# Fitting a two-helix binder to a charged protease surface

A surface of strands and loops crowded with acidic and basic side chains poses a difficult chemical problem: a binder must replace the water around those charges with suitable partners while still packing closely. The target here was an ATP-dependent zinc protease from Flavobacteriia, possibly a single domain of it, and the binder was a 69-residue miniprotein. All structures and outcomes below were computed, and none was measured.

Target sequence: MAKKQKVTIGRVDEINLPEFGLESLSSKIDTGAALSAIHCHSIKVVEKDGHEELWFKLLDKKHPGYQNKYYKTTDFRERKIRNSFGQEQMRYSITTNVNVFGMTFPCEFTLADRDKMNYPCLIGRNMLKGRFIVDVTKKNLSVKKEN

Starting binder: NAELRSAYELLARQAEKFRKFLRVFRAFLESGEAEKDPEKFAERALALFYMFRRLRYAYEDFVKALRRQ

A model of the two together, with the target as the first chain:
């Protein structure tokens, strides 16, 4: 009778986004967030041949994985996000593979253009549910175990 | 309420975008250009699929908002 146990994750860790060639992306675990987020800038929707294409640059100059290039996709979603003041904001989201703790799985990320973000990635409940148990006393549990 | 109205507005906007692209896509097919350029046809057919998916997502969000009433 072998059931897979959820993996323990701390208050911060690092994830990989292989489809973007990003490794060791610094991430804050945020159980208060329904959806995960990635810091991006220059986020816009461009009309192309009568349909919409989402353009964005992942991260910014502050981050070692920054590539200063536009990623472009027609496979995106619009999301309404409500802050603690009751104000609604619209954000675009994408789904991409996440690699962490030796696991690879697709996860939805909202794109956030925030120039003062301390962590380029926020890991919300959509990633944690069914996969992780959060131990707030720990950090970087994925980083050290493979060596 | 405000959540339901907001969800409906997103649904309506996506429906209008889809309707407009469907007209553009039909014109593309009627022009004969699709037959001359299979790569362009495949690209636009995929774009139509993703636009429909965005409409479906907006509908699902509206249904979720309705159920919270």
């Amino acid at each position: 009778m072998a059931k897979k146990q959820k993996v323990t994750i701390g208050r911060v860790d690092e994830i990989n986004l292989p489809e973007f060639g990003l490794e060791s992306l610094s991430s804050k675990i945020d159980t208060g967030a329904a959806l995960s987020a990635i810091h991006c800038h220059s986020i816009k929707v461009v009309e192309k041949d009568g349909h919409e294409e989402l353009w964005f640059k992942l991260l910014d100059k502050k981050h070692p994985g920054y590539q200063n290039k536009y990623y472009k996709t027609t496979d995106f979603r619009e999301r309404k996000i409500r802050n603690s003041f009751g104000q609604e904001q619209m954000r675009y989201s994408i789904t991409t593979n996440v690699n962490v703790f030796g696991m690879t799985f697709p996860c939805e990320f909202t794109l956030a253009d925030r120039d003062k973000m301390n962590y380029p990635c926020l890991i919300g409940r959509n990633m944690l549910k069914g996969r992780f148990i959060v131990d707030v006393t720990k950090k970087n549990l994925s980083v050290k175990k493979e060596n | 309420n405000a959540e339901l109205r907001s969800a409906y507005e997103l649904l309506a906007r996506q429906a209008e975008k889809f309707r407009k692209f469907l007209r553009v896509f039909r014109a593309f097919l009627e022009s004969g250009e699709a037959e001359k350029d299979p790569e362009k046809f495949a690209e636009r057919a995929l774009a139509l699929f993703y636009m429909f998916r965005r409409l479906r997502y907006a509908y699902e969000d509206f249904v979720k908002a309705l159920r919270r009433q």

In the starting model, binder helix 1 ran past the target's G50 to E52, E78 and K80. Helix 2 touched the target's D49 and H51 and lay along T74 to R77. Each trial altered the incumbent, the best design up to that point.

## Helix 2 and the target's T74 to R77

Trial 1 combined E3R in helix 1 with R53E and R54D in helix 2. The modelled interaction became much weaker, with no reliable placement of the binder. Binder R53 had formed a salt bridge with target D75, while R54 had hydrogen-bonded to the T74 backbone and packed against F76. Two new carboxylates near D75 plausibly brought repulsion.

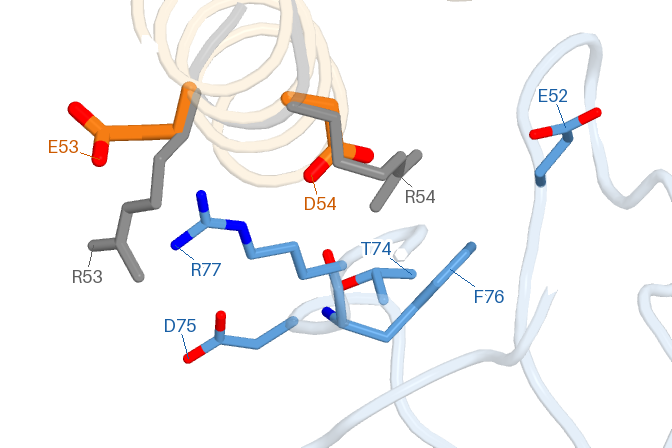
R53E and R54D laid onto the earlier design's pose near target T74, D75 and F76, with old side chains gray, new ones orange and target residues blue. Each close-up shows one of several predicted models, with close polar atoms joined by dashes; the text counts only contacts that most of the models share.

Trial 2 made the helix 2 swaps E43K, R54L and Y57L, giving a poorer predicted binder with an uncertain pose. Leucine could not supply R54's hydrogen bond, and it offered less surface than the Y57 ring that had rested against target R77.

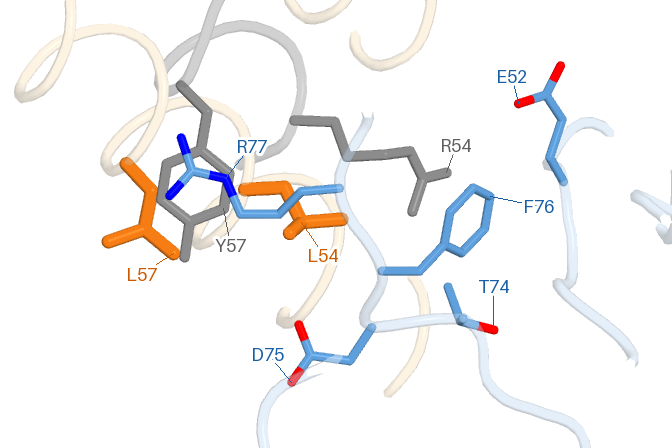
R54L and Y57L near target T74, F76 and R77.

In trial 3, S6H in helix 1 and Y50K in helix 2 were together predicted to be very harmful. Binder S6 had hydrogen-bonded to target K80 and E88, and Y50 had packed against T74 and D75. Lysine might seem a natural partner for D75, but no convincing complex emerged.

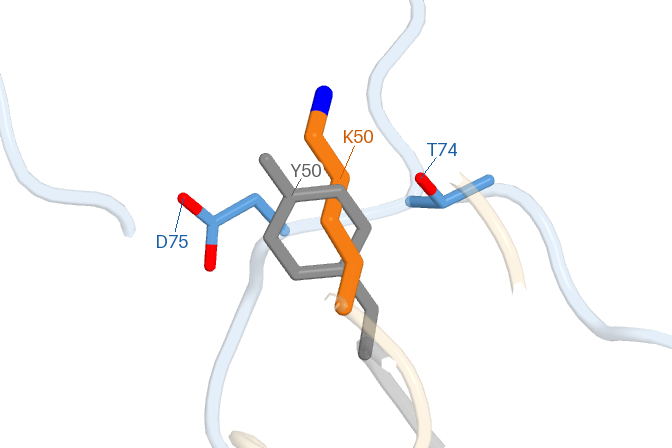
Y50K beside target T74 and D75.

Trial 4 introduced E3K and Q14K in helix 1 alongside R54E, and the modelled interaction weakened sharply, leaving the pose unresolved. Binder E3 had only grazed target R82, whereas Q14 had hydrogen-bonded to E78. Position 54 had again turned acidic, near target E52, and may have been repelled.

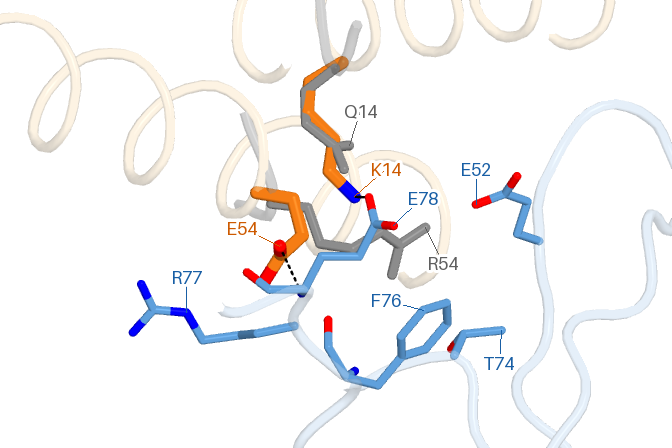
Q14K and R54E with target E52, T74, F76 and E78.

Pairing K17E in helix 1 with R54H in trial 5 produced a far poorer predicted binder that could not be placed with confidence. Binder K17 had formed salt bridges with target E52 and E78, so glutamate there probably exchanged attraction for repulsion. Histidine also lacked the reach of R54.

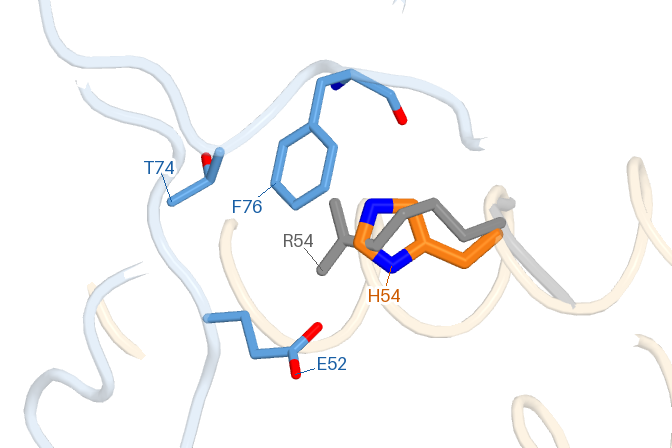
R54H laid onto the earlier design's pose near target E52, T74 and F76.

Trial 6 tested R54E with Y57W, a combination predicted to be strongly harmful. An acid at 54 once more accompanied the loss of a dependable pose, so whether the larger ring could stack against target R77 went unanswered.

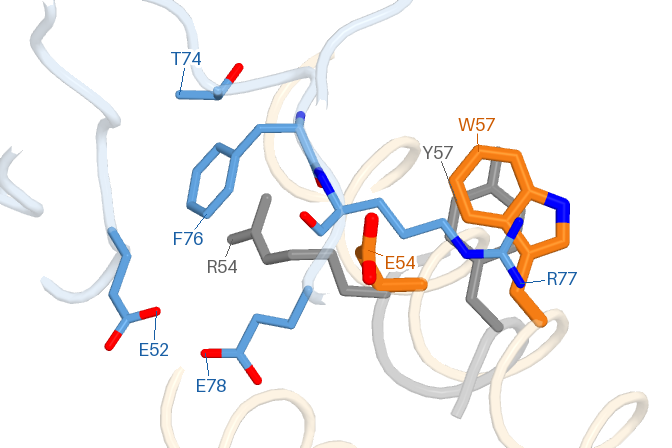
R54E and Y57W near target E52, F76 and R77.

Trial 7 brought Y50H and R54I, which left the modelled interaction about as strong as before. Binder H50 kept the packing on target T74 and D75 and added a hydrogen bond to T74. I54 gave up the backbone hydrogen bond but still touched F76. These changes, with several shifts elsewhere, may have balanced. Arginine at 54 was evidently replaceable in this setting, but the starting design remained the incumbent.

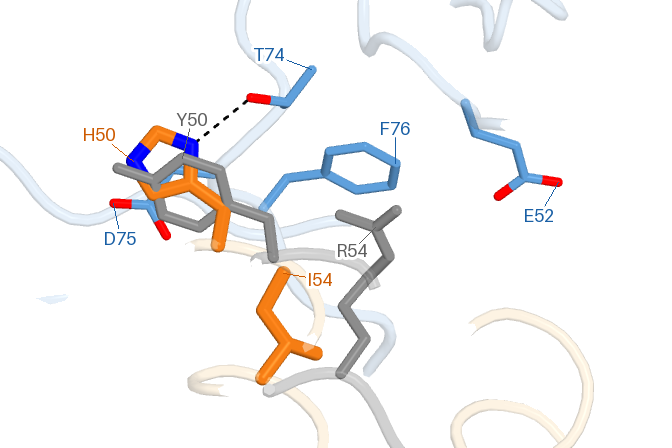
Y50H and R54I with target T74, D75 and F76.

## The target's D49 and T74 loops

Trial 8 joined F21S in helix 1 to R44K in helix 2. The pair was predicted to be harmless but was not adopted. Binder F21 had packed on target G50 and H51; serine instead hydrogen-bonded to the G50 backbone, perhaps offsetting the lost ring. K44 preserved the salt bridge to target D49.

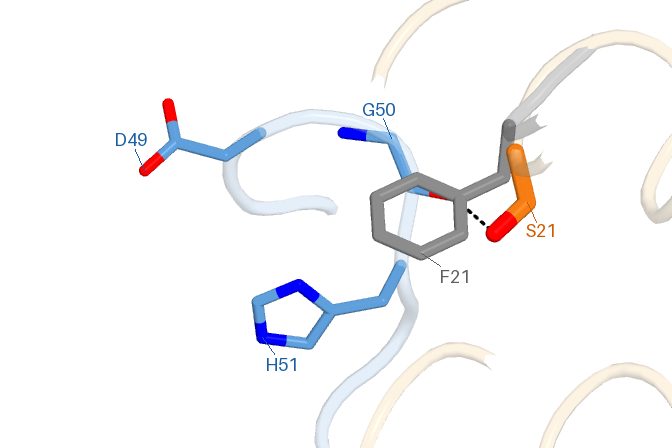
F21S beside target D49, G50 and H51.

With Y50N and Y57F in trial 9, the modelled interaction grew much stronger, and this variant became the incumbent. Binder N50 packed on target T74 and D75 and added a hydrogen bond to T74. F57 still lay against R77 without its hydroxyl, and binder A47 now reached T74. A compact amide may have let the helix settle closer, although neither swap was tested alone.

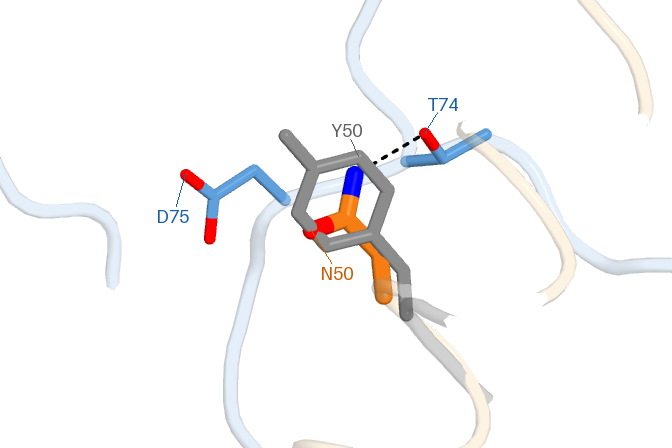
Y50N against target T74 and D75.

Trial 10 applied R54H and F57L to the new incumbent and yielded a much poorer predicted binder. Binder H54 packed on target F76 and R77 and hydrogen-bonded to D75 instead of the T74 backbone. L57 still touched R77, while binder S6 lost its bond to K80. The contacts did not readily explain so large a fall, though leucine may cover a flat guanidinium group less well than a ring does.

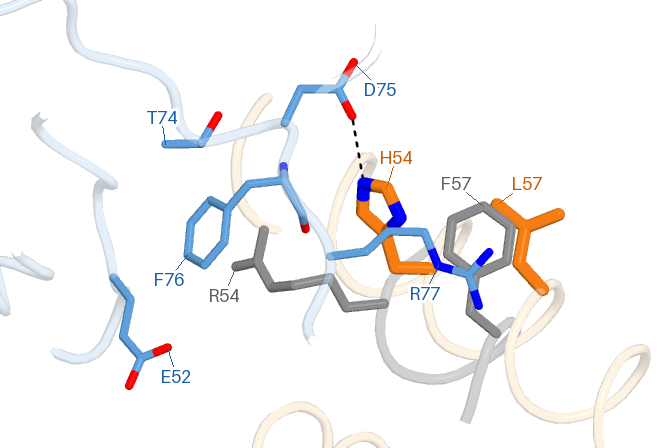
R54H and F57L with target T74, D75, F76 and R77.

In trial 11, N50D and R54T were predicted to do severe harm, and the binder had no settled pose. Aspartate resembles asparagine in shape, but it lacks the amide's hydrogen-bond donor and would put negative charge beside target D75. Threonine was also probably too short to reproduce R54's contacts.

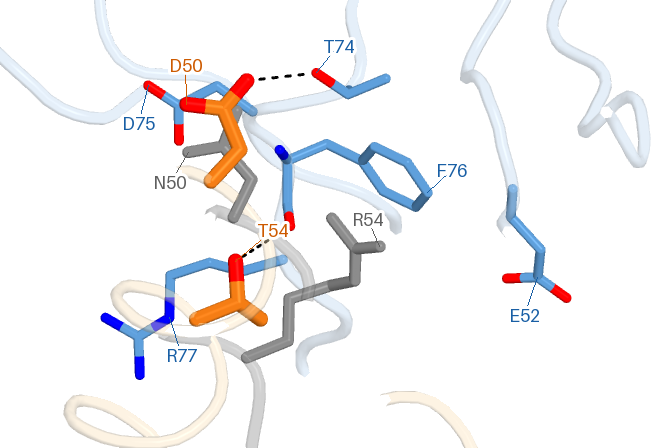
N50D and R54T near target T74, D75 and F76.

Trial 12 combined S6D, N50T and R54K. The modelled interaction was far weaker and its geometry uncertain. Binder S6 had bonded to target K80, N50 to T74, and R54 to the T74 backbone. Keeping a positive charge at 54 and a polar group at 50 was not enough, perhaps because these bonds depended on shape and reach.

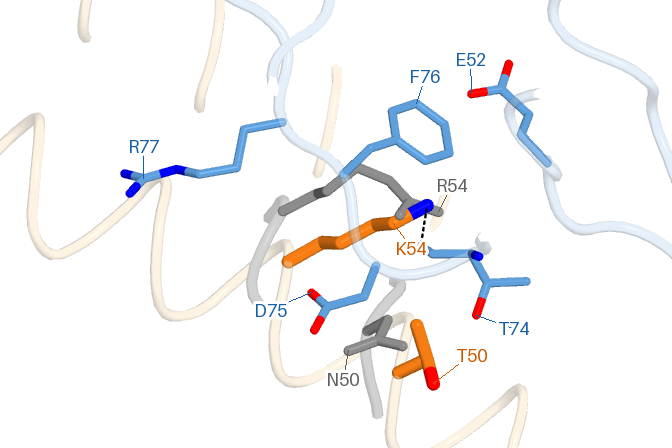
N50T and R54K near target T74, D75 and F76.

A much poorer predicted binder came from S6E, N50T and R53F in trial 13, again without a trustworthy pose. Phenylalanine could not replace R53's salt bridge to target D75. This trial also shared threonine at 50 and an acid at 6 with the previous one, so the cause remained ambiguous.

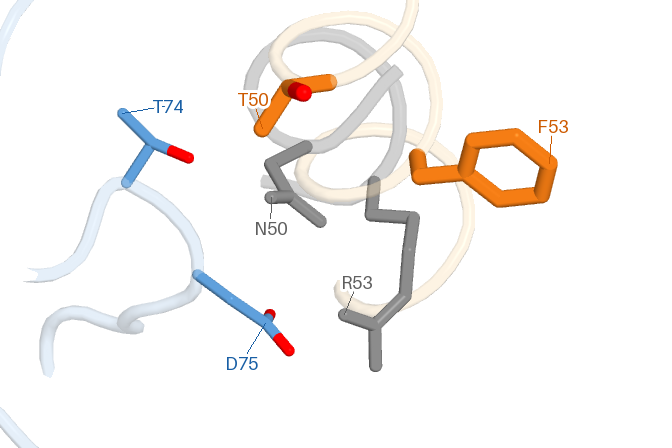
N50T and R53F beside target T74 and D75.

Trial 14 made R44K and R53V, and the modelled interaction became far weaker. Binder K44 retained the salt bridge to target D49, as in trial 8, but V53 made no lasting contact with the target. The missing D75 salt bridge was the likelier explanation, though the swaps were not separated.

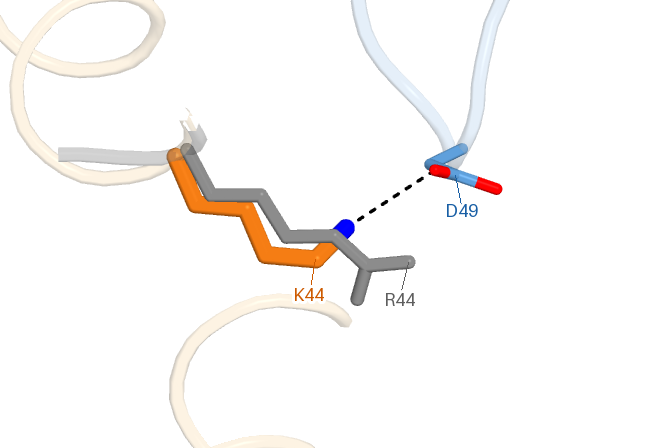
R44K beside target D49.

## Helix 1 and the flanks of helix 2

Trial 15 placed Q14N and F21Y in helix 1 and F49Y in helix 2. The set was predicted to be helpful and was carried forward. In the incumbent, binder Q14 had only brushed target E78; N14 hydrogen-bonded to it. Y21 kept the packing on G50 and H51, extended it to E47 and E52, and hydrogen-bonded to E47. Binder position 49 made no consistent contact in either form. Neutral donors meeting target carboxylates offered a plausible reason for the gain.

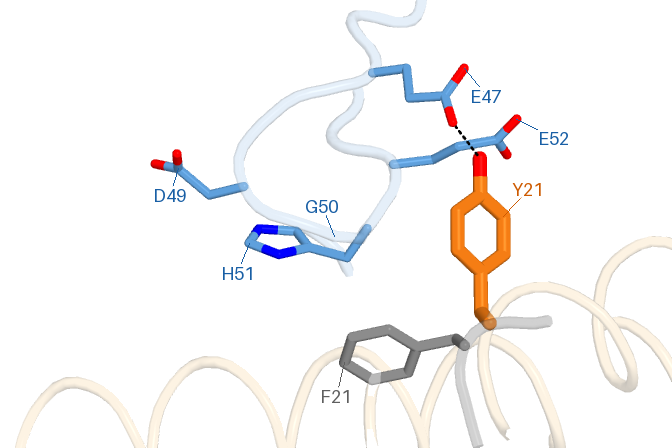
F21Y with target E47, G50, H51 and E52.

The helix 2 swaps L46I and M51A in trial 16 gave a better predicted binder, which became the incumbent. Binder position 46 only skimmed target T74, and 51 had no stable target contact before or after. Elsewhere, binder L10 gained packing on target M90 and R54 gained a salt bridge to E52. The effect was probably indirect, perhaps a small adjustment in how the helices sat.

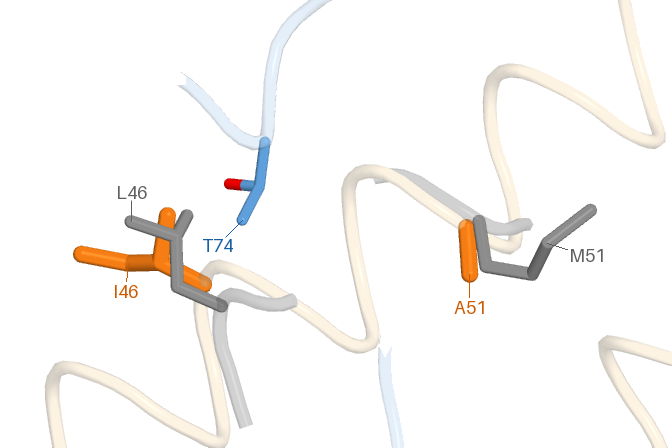
L46I and M51A, with target T74.

Trial 17 changed helix 2 by A47S and D61Q. The modelled interaction weakened greatly, and no clear pose remained. Binder A47 had nestled against target H51 and T74, where a hydroxyl might have been costly to bury. Glutamine at 61 could not keep the salt bridge to R77. Either swap could have been responsible.

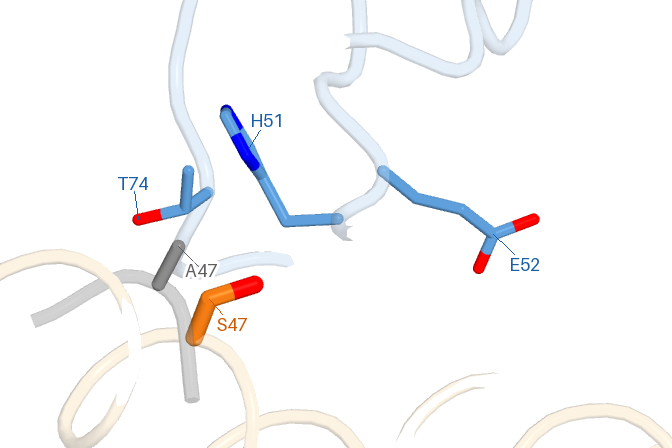
A47S near target H51, E52 and T74.

In trial 18, Y21W and R53K made little difference to predicted binding, and the incumbent stayed. Binder W21 packed on target E47, G50, H51 and E52 but lost the hydrogen bond to E47, for which its broader ring may have compensated. K53 maintained the D75 salt bridge, suggesting that either basic side chain could serve.

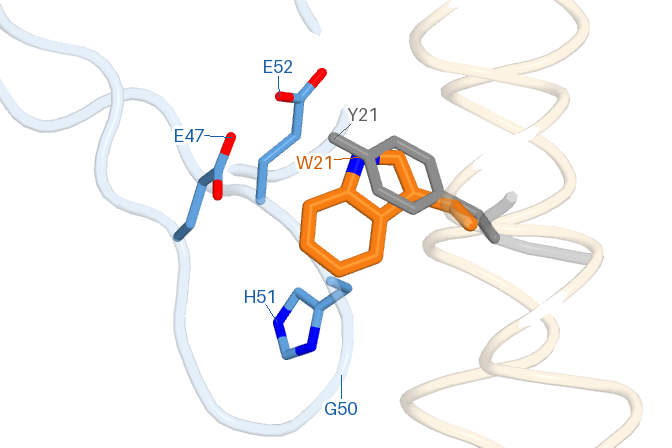
Y21W against target E47, G50, H51 and E52.

Trial 19 combined K17L, I46L and F57Y, and the result was a poorer predicted binder. Binder K17 had packed against target E52 and formed a salt bridge with it, whereas leucine scarcely reached it. R54 also lost its E52 bridge, though binder R13 gained one. Position 46 still only skimmed T74, and Y57 still packed on R77. Poorer pairing with E52 was a plausible cause, but the two reversions may have contributed.

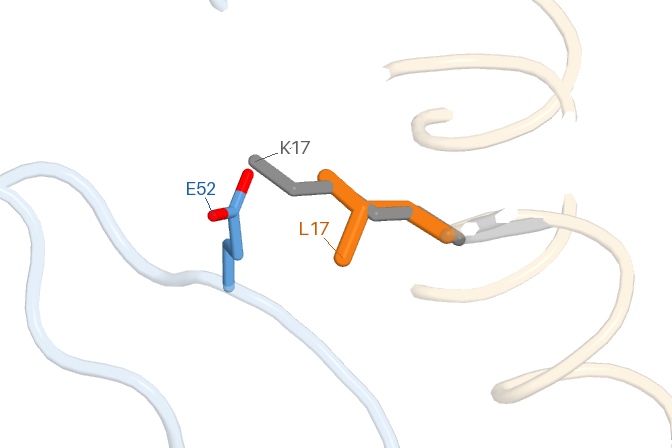
K17L beside target E52.

## What this target wants from a binder

The best design came from trial 16 and carried Q14N, F21Y, L46I, F49Y, Y50N, M51A and Y57F. It was a far better predicted binder than the start, with a confidently modelled interface.

Final binder: NAELRSAYELLARNAEKFRKYLRVFRAFLESGEAEKDPEKFAERAIALYNAFRRLRFAYEDFVKALRRQ

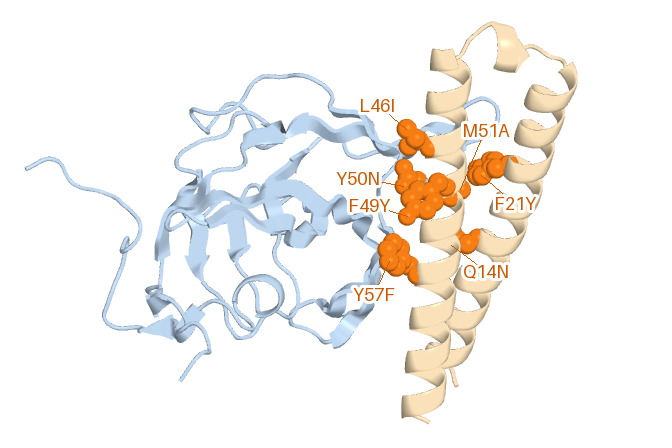
The final complex, with the target pale blue, the binder pale orange and side chains that differ from the start as orange spheres.

The predictions favored basic binder side chains facing the target's acids: K17 and R54 at E52, K20 at E47, arginine or lysine at 44 for D49, and either at 53 for D75. Binder R54 also bonded to the T74 backbone and packed on F76, although isoleucine was tolerated there alongside H50.

Around those charges, the models favored a compact neutral donor at binder position 50 for target T74, alanine at 47 against H51 and T74, and F57 with D61 for R77. On helix 1, the favored design used S6 to bond to target K80, L10 to pack on M90, N14 to bond to E78, and Y21 to cover G50 to E52 while bonding to E47. Position 21 also accepted other side chains.

The predictions argued against acids at binder positions 6, 17, 50, 53 and 54, hydrophobic replacements at 17 and 53, threonine or lysine at 50, histidine at 54 and leucine at 57. Because every trial combined swaps, these preferences remained inferences from the modelled combinations.